The target is an EfeO-type cupredoxin-like domain-containing protein from Alteromonadales.

Target sequence: MLIITHKTKAATQEFRLTLKNHIFTPSEIIIPANTKVKLLIINQDNTIEEFDSFDLNREKVLFPKKIGRVFIGPLLPGRYEYFGEYFPHTARGIVIVEAKHVD

Starting minibinder sequence: EEIEYSNRELLIHILHMRVERYRKRSLSEYIRWVDREAYSPRGSEDDVEEWAEELQEILDFLGVSSPEELQELHEQYADRYEEFKENRRRQRRR

Backbone model:
């Protein structure tokens, strides 16, 4: 008799981005569909930037030499573009959302 | 040629943009509103928590310690904020 007692196990899955020299690395990250995840954005520059995305409907100020945290999802599978508001020609990337593998 | 803003001025413009977007009458009203939403029993969503955390980080960076100081910043930068918006529109067209 195995009873599911409580669903408190879910630590939010984390993904990391680094902003340096006005470039986000990696330029693509892959997250599971229908899952809320935490995106940690490490700003290694000495200037303010803003993580911005129309596709994700998110914006987050990134302070110099600090880590920004933004929650994204749950989302349907697809490609979700983001960019740095103040250096959009170099600071950009894509969140790729993929269907979960069953089991 | 791009116009650069200091970190401090950029954050002040970001706050002005937030006040305008959420149709508040002042920076102080906006801040109180975010505070209320973030710590309300009804407002426990992660998104609201992020929003309140971000606001606090902005205020800490600016060194704002009183409601009077907040109001002064809002008024002092109002004309510069309109210029900032126009400059951003020009950059985005490219």
């Amino acid at each position: 008799m195995l009873i599911i007692t409580h669903k408190t196990k879910a630590a939010t899955q984390e993904f990391r981005l680094t902003l340096k020299n006005h470039i986000f690395t990696p330029s693509e990250i892959i997250i599971p569909a229908n899952t809320k995840v935490k995106l940690l954005i490490i700003n290694q520059d000495n200037t303010i930037e803003e993580f911005d995305s129309f596709d994700l409907n998110r914006e987050k100020v990134l302070f110099p030499k600090k880590i920004g945290r933004v929650f994204i999802g749950p989302l349907l599978p697809g490609r979700y573009e983001y960019f740095g508001e103040y250096f959009p020609h170099t600071a950009r990337g894509i969140v790729i959302v993929e269907a979960k593998h069953v089991d | 040629e791009e116009i650069e803003y200091s970190n401090r001025e950029l954050l002040i413009h970001i706050l002005h943009m937030r006040v305008e977007r959420y149709r508040k009458r002042s920076l102080s009203e906006y801040i109180r509103w975010v505070d209320r939403e973030a710590y309300s029993p009804r407002g426990s969503e992660d998104d609201v928590e992020e929003w309140a955390e971000e606001l606090q980080e902005i205020l800490d960076f600016l060194g704002v310690s009183s409601p009077e100081e907040l109001q002064e910043l809002h008024e002092q930068y109002a004309d510069r904020y309109e210029e900032f918006k126009e400059n951003r529109r020009r950059q985005r067209r490219r």

All structures and changes in binding described here come from a computer model's predictions, and none is measured.

## Candidate 1: D47→M/E50→Y

When introduced into the starting binder, D47→M/E50→Y has no appreciable effect on predicted binding. Both positions lie in helix 3, and neither D47 nor M47 holds a steady contact. Binder E50 rests against target F71 and hydrogen-bonds to its backbone, whereas Y50 leans on target V70. The pose shifts and binder Q91 meets target P88, so new contacts may offset the lost ones. The starting design remains the parent sequence.

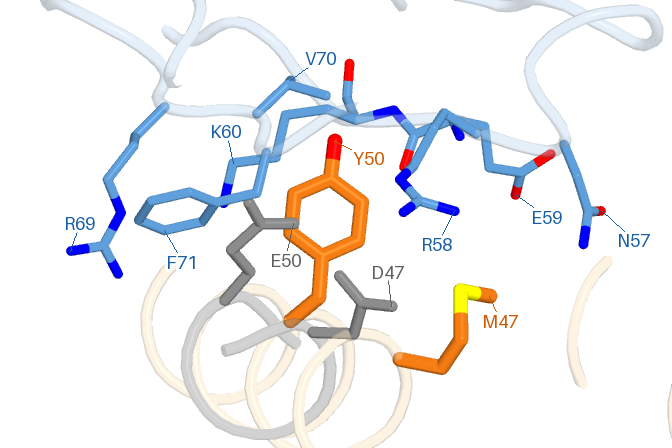
E50→Y and D47→M near target R58, K60, V70 and F71, with old side chains gray, new ones orange and target residues blue. Only one of the repeated predictions is pictured each time, with dashes for its possible hydrogen bonds; the description keeps to bonds found in a majority of the models.

## Candidate 2: L11→A

The expected effect of L11→A on affinity is detrimental. In helix 1, binder L11 lies against the hydrophobic target residues I48 and F63, while alanine only grazes I48. A methyl group is probably too short to cover this nonpolar patch, and the parent sequence keeps its leucine.

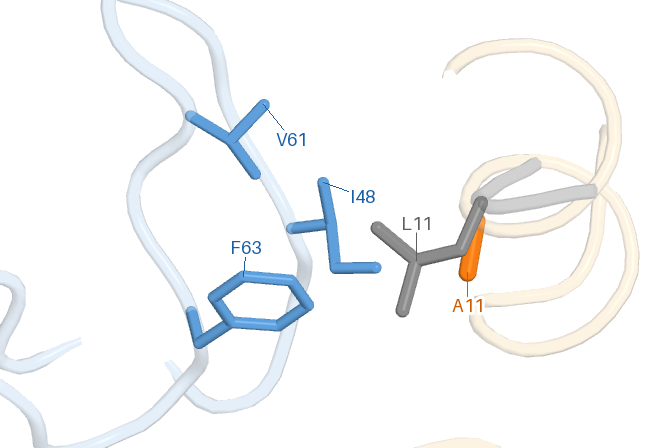
L11→A beside target I48, V61 and F63.

## Candidate 3: G43→A/R94→Q

What G43→A/R94→Q does to modelled binding is leave it about as is. Binder loop position 43 makes no lasting contact as glycine or alanine. At the binder's C-terminus, R94 brushes target H89 and glutamine gives up that marginal touch. Little seems to be at stake, and neither swap is kept.

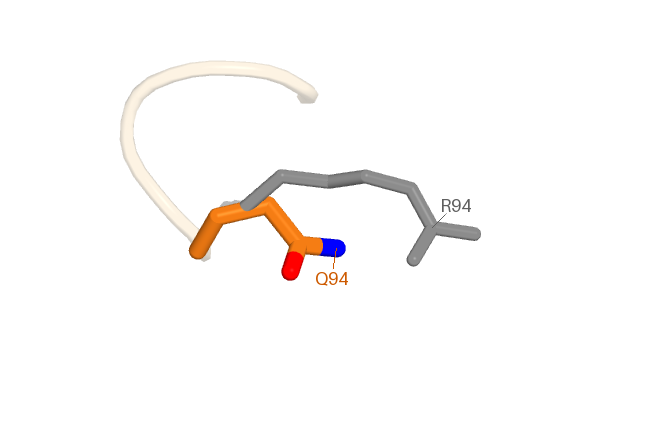
R94→Q, with no target residue near enough to draw.

## Candidate 4: H13→F/Y39→R

In this binder, H13→F/Y39→R is predicted to improve binding greatly. H13, in helix 1, has no steady target contact, and F13 only skims target Y86. Position 39, in helix 2, engages the target neither before nor after.

The firmer gains come elsewhere on helix 1: binder L11 meets target V61, binder I14 meets target E50, and binder M17 meets target Y86. The swaps may help seat this helix, but because they arrive together, neither can take the credit alone. Both enter the parent sequence.

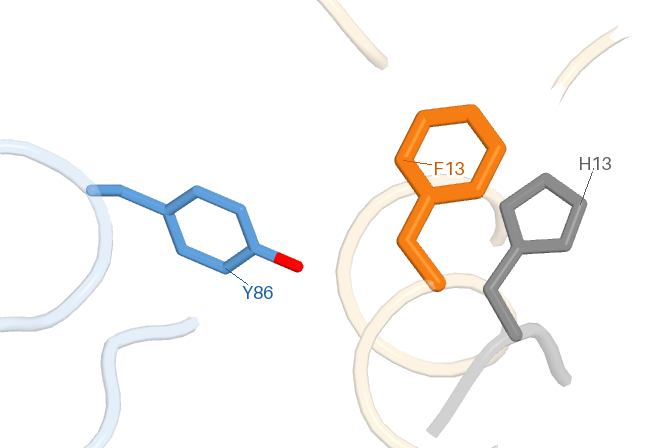
H13→F beside target Y86.

## Candidate 5: R18→E

For R18→E, the computed effect on affinity is unfavorable. Binder R18, in helix 1, forms salt bridges with target E50 and E59, while glutamate finds no stable partner. Binder L10, L11 and I14 also lose contacts. The likely cause is that this acidic patch loses a complementary positive charge, loosening the helix. R18 stays.

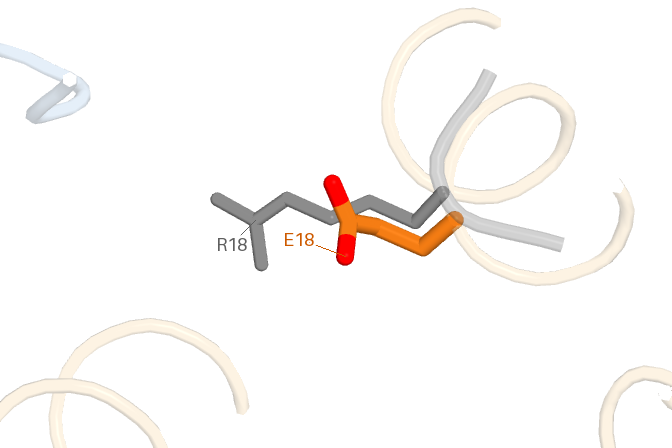
R18→E, with the old binder overlaid on the new pose and no target residue close enough to show.

## Candidate 6: I58→F

What I58→F does to predicted binding is weaken it. In helix 3, binder I58 lightly touches target V61 and F63, and phenylalanine presses against both. However, binder L10 loses its contact with target I48 and its backbone hydrogen bond to target Y86, and binder L11 leaves target V61. The larger ring may improve its own fit at the expense of helix 1. The swap is dropped.

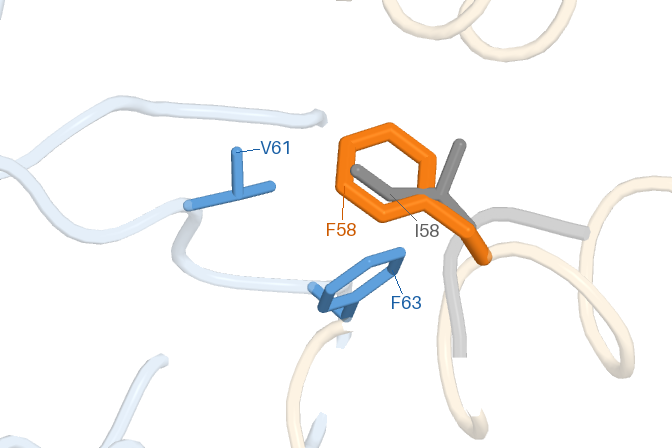
I58→F next to target V61 and F63.

## Candidate 7: L10→W

Introduced into the parent sequence, L10→W makes little difference to computed binding. Like leucine, tryptophan at this helix 1 position lies against target I48 and Y86, which may be why it is tolerated. Its backbone no longer hydrogen-bonds to Y86, and binder M17 and F84 also lose that tyrosine, but binder E50 gains contacts with target K60, V70 and F71. L10 is retained.

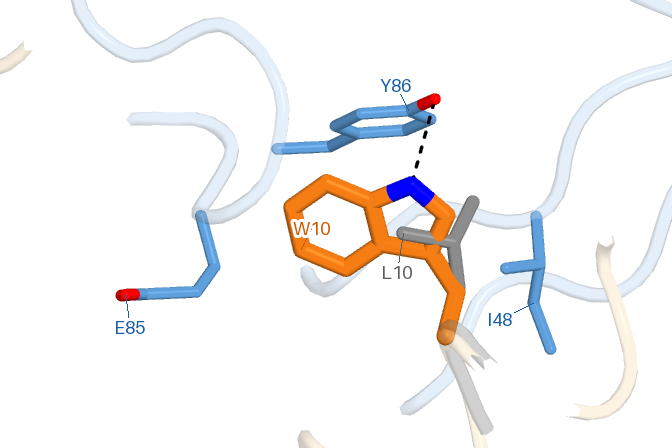
L10→W among target I48, E85 and Y86.

## Candidate 8: Y22→H

The predicted effect of Y22→H on affinity is beneficial. At this helix 1 position, both tyrosine and histidine touch target E59 and hydrogen-bond to it. Elsewhere, binder E50 gains a hydrogen bond to the backbone of target F71 and binder F61 reaches target I48, while binder I14 and D46 lose packing against target V61 and K36, respectively.

The smaller ring may let the binder settle differently, though the local contacts do not explain the gain. H22 joins F13 and R39 in the parent sequence.

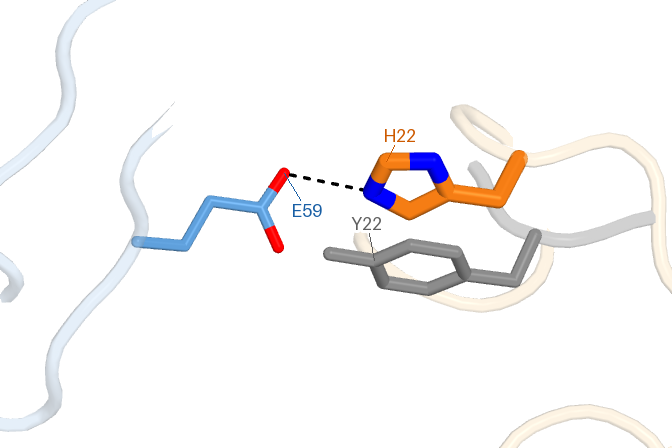
Y22→H beside target E59.

## Candidate 9: E57→W

E57→W leaves modelled binding essentially as it is. Binder E57, in helix 3, already lies along target F63, and tryptophan keeps that contact while adding target K66. Among other adjustments, binder Y30 gains a hydrogen bond to target E59, and binder D47 loses its salt bridge to target R58. Extra aromatic surface brings no evident advantage here, and the swap is not carried forward.

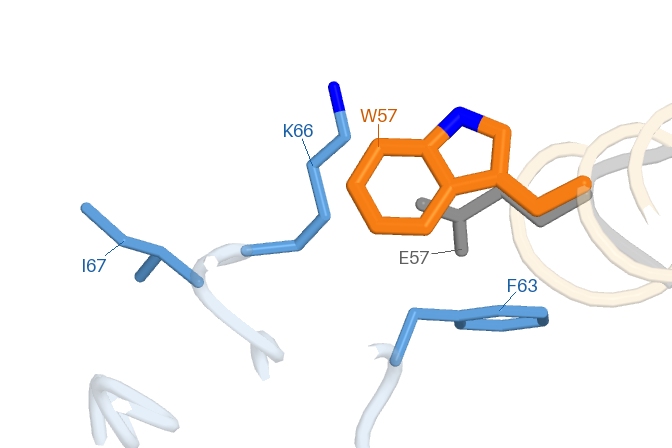
E57→W with target F63, K66 and I67.

## Candidate 10: L10→D/S44→W

When made in this binder, L10→D/S44→W is expected to impair binding severely. Binder D10 still touches and hydrogen-bonds to target Y86, but lacks leucine's contact with target I48. In the binder's loop, W44 loses the hydrogen bond that serine makes to target K36. The pose shifts, and binder N7 loses contacts with target N46, T47 and I48.

Since tryptophan is tolerated at position 10, a short, charged side chain may suit this nonpolar site poorly, although the loop swap could also be responsible. Neither is kept.

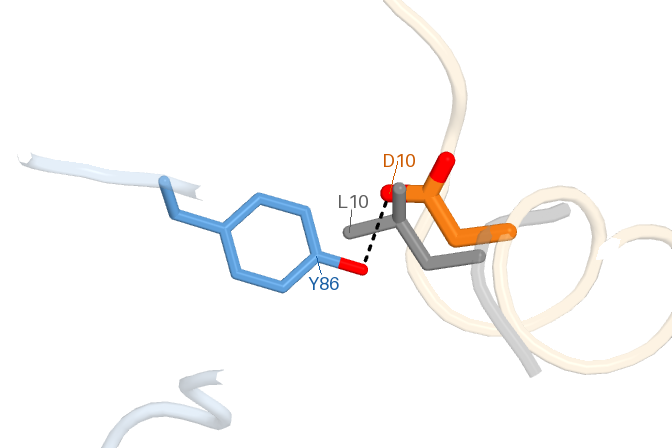
L10→D near target Y86, with the old binder superimposed on the new pose.

## Candidate 11: I58→T/F61→I

The modelled effect of I58→T/F61→I on affinity is detrimental. In helix 3, binder F61 spans target I48, F63 and P64, whereas isoleucine reaches only F63. Binder T58 keeps a faint touch on target F63 but loses the one I58 has on target V61. The smaller side chains probably cover this hydrophobic patch less well, though their effects cannot be separated. The parent sequence stands.

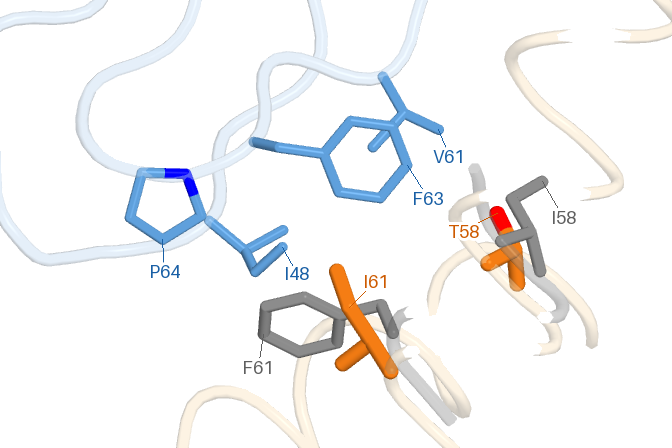
F61→I and I58→T facing target I48, V61, F63 and P64.

## Candidate 12: D47→T

What D47→T does to predicted binding is leave it roughly unchanged. Binder D47, in helix 3, forms a salt bridge with target R58 in the current parent sequence, and threonine has no steady partner. Meanwhile, binder Y30 hydrogen-bonds to target E59 and binder D46 settles against target K36. The bridge appears either dispensable or easily compensated. The swap is not adopted.

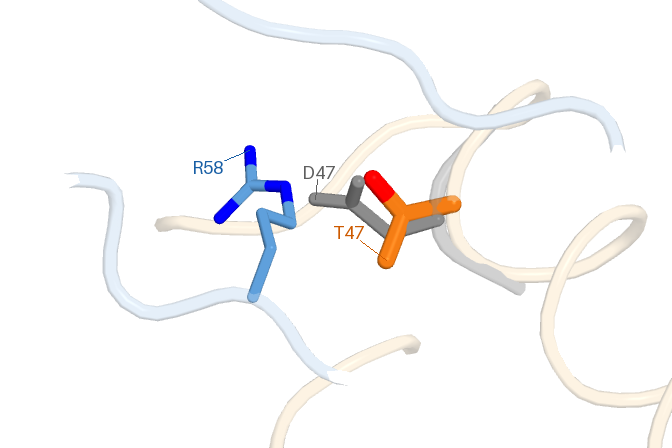
D47→T beside target R58.

## Candidate 13: L11→P/E50→G

Placed in the parent sequence, L11→P/E50→G sharply impairs computed binding. Binder P11 keeps leucine's contact with target I48 but loses target V61. Binder G50 lacks the glutamate's hydrogen bond to the backbone of target F71, and binder N7, L10 and I14 lose contacts too.

Proline cannot donate a helical backbone hydrogen bond, and glycine adds flexibility, so either swap might unsettle an interface helix. Both are discarded.

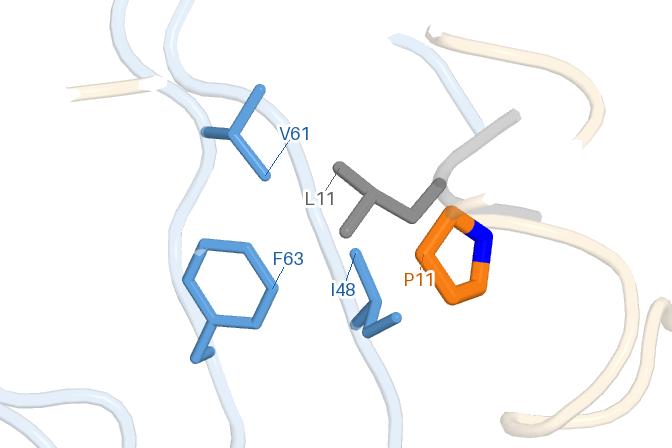
L11→P near target I48, V61 and F63.

## Candidate 14: R18→L

The expected effect of R18→L on affinity is strongly detrimental. Leucine cannot replace the arginine's salt bridges to target E50 and E59, and it makes no lasting contact of its own. As with R18→E, binder L10, L11 and I14 lose contacts. Because a neutral replacement also fares badly, charge repulsion cannot explain both results, and the salt bridges themselves probably matter. R18 again stays.

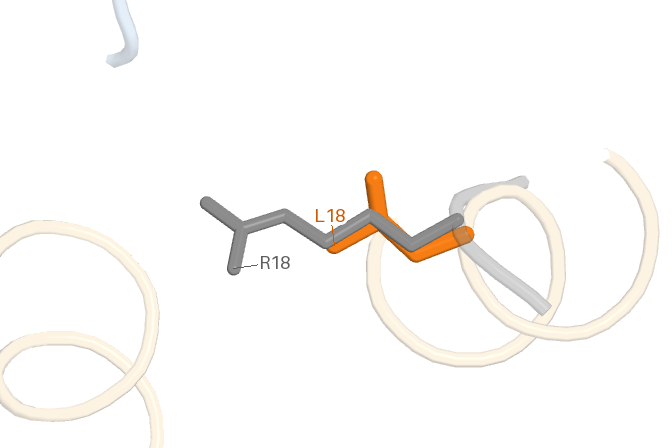
R18→L, with the old binder laid over the new pose and no target residue within drawing range.

## Candidate 15: F61→I/R88→V

F61→I/R88→V weakens binding in the prediction. Binder I61 again holds target F63 while giving up target I48 and P64. In helix 4, binder R88 forms a salt bridge with target E85 and hydrogen-bonds to its backbone, and valine does neither. Both candidates containing F61→I fall behind, which suggests that the ring matters, but neither isolates it. The parent sequence is unchanged.

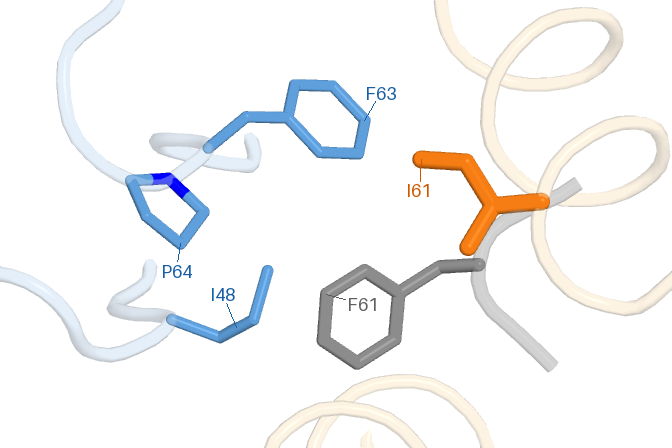
F61→I opposite target I48, F63 and P64.

## Candidate 16: L11→Y

When introduced into this binder, L11→Y is predicted to impair binding greatly. Leucine sits against target I48 and V61, while tyrosine contacts target I48 and F63. One helical turn away, binder N7 loses its hydrogen bonds to the backbone of target N46 and I48, along with its contact with target T47. The bulky ring plausibly displaces this end of helix 1. Taken with L11→A, this suggests a site suited to a medium-sized side chain, and leucine is kept.

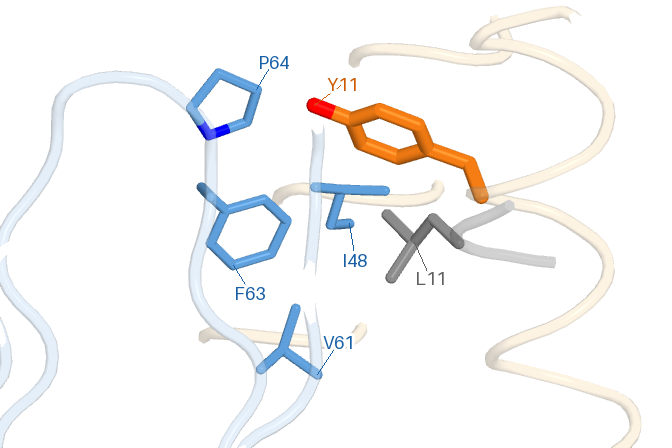
L11→Y among target I48, V61, F63 and P64.

## What the target asks of a binder

The best design overall is candidate 8, which carries H13→F/Y22→H/Y39→R and is predicted to bind far better than the start, with a confidently modelled interface.

Final sequence: EEIEYSNRELLIFILHMRVERHRKRSLSEYIRWVDREARSPRGSEDDVEEWAEELQEILDFLGVSSPEELQELHEQYADRYEEFKENRRRQRRR

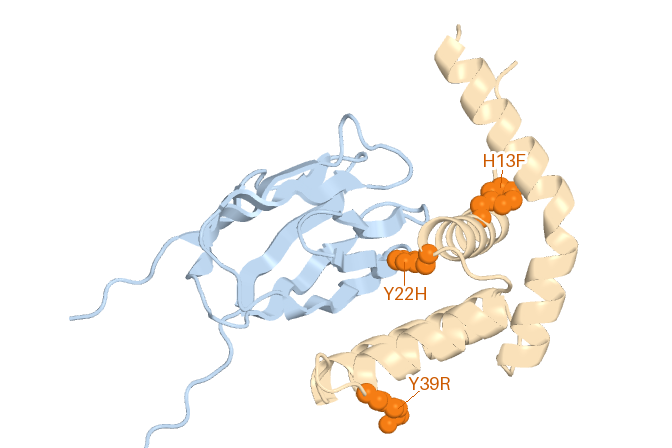
The whole final complex, with the target pale blue, the binder pale orange and side chains that differ from the start as orange spheres.

The predictions favor a binder that covers the target's I48, V61, F63 and Y86 with hydrophobic side chains of suitable size. Binder position 11 does best with leucine, position 10 accepts leucine or tryptophan, and position 58 prefers isoleucine to phenylalanine. Phenylalanine at binder position 61 and the F13/R39 pair are also favored, though only paired swaps support them.

Among the polar contacts, the clearest preference is for arginine at binder position 18, facing target E50 and E59, with histidine preferred to tyrosine at position 22. Binder N7 appears to anchor helix 1 to the target backbone, and binder R21, D46, E53 and R88 pair with opposite charges on target E59, K36, R69 and E85, respectively, but none of these is tested alone. Binder positions 43, 47, 57 and 94 tolerate the swaps tried.

The predictions argue against removing binder R18, against shrinking or enlarging L11 and, less certainly, against a charge at position 10 or proline and glycine within the interface helices. They favor keeping helix 1 seated over adding bulk that gains a local contact at its expense.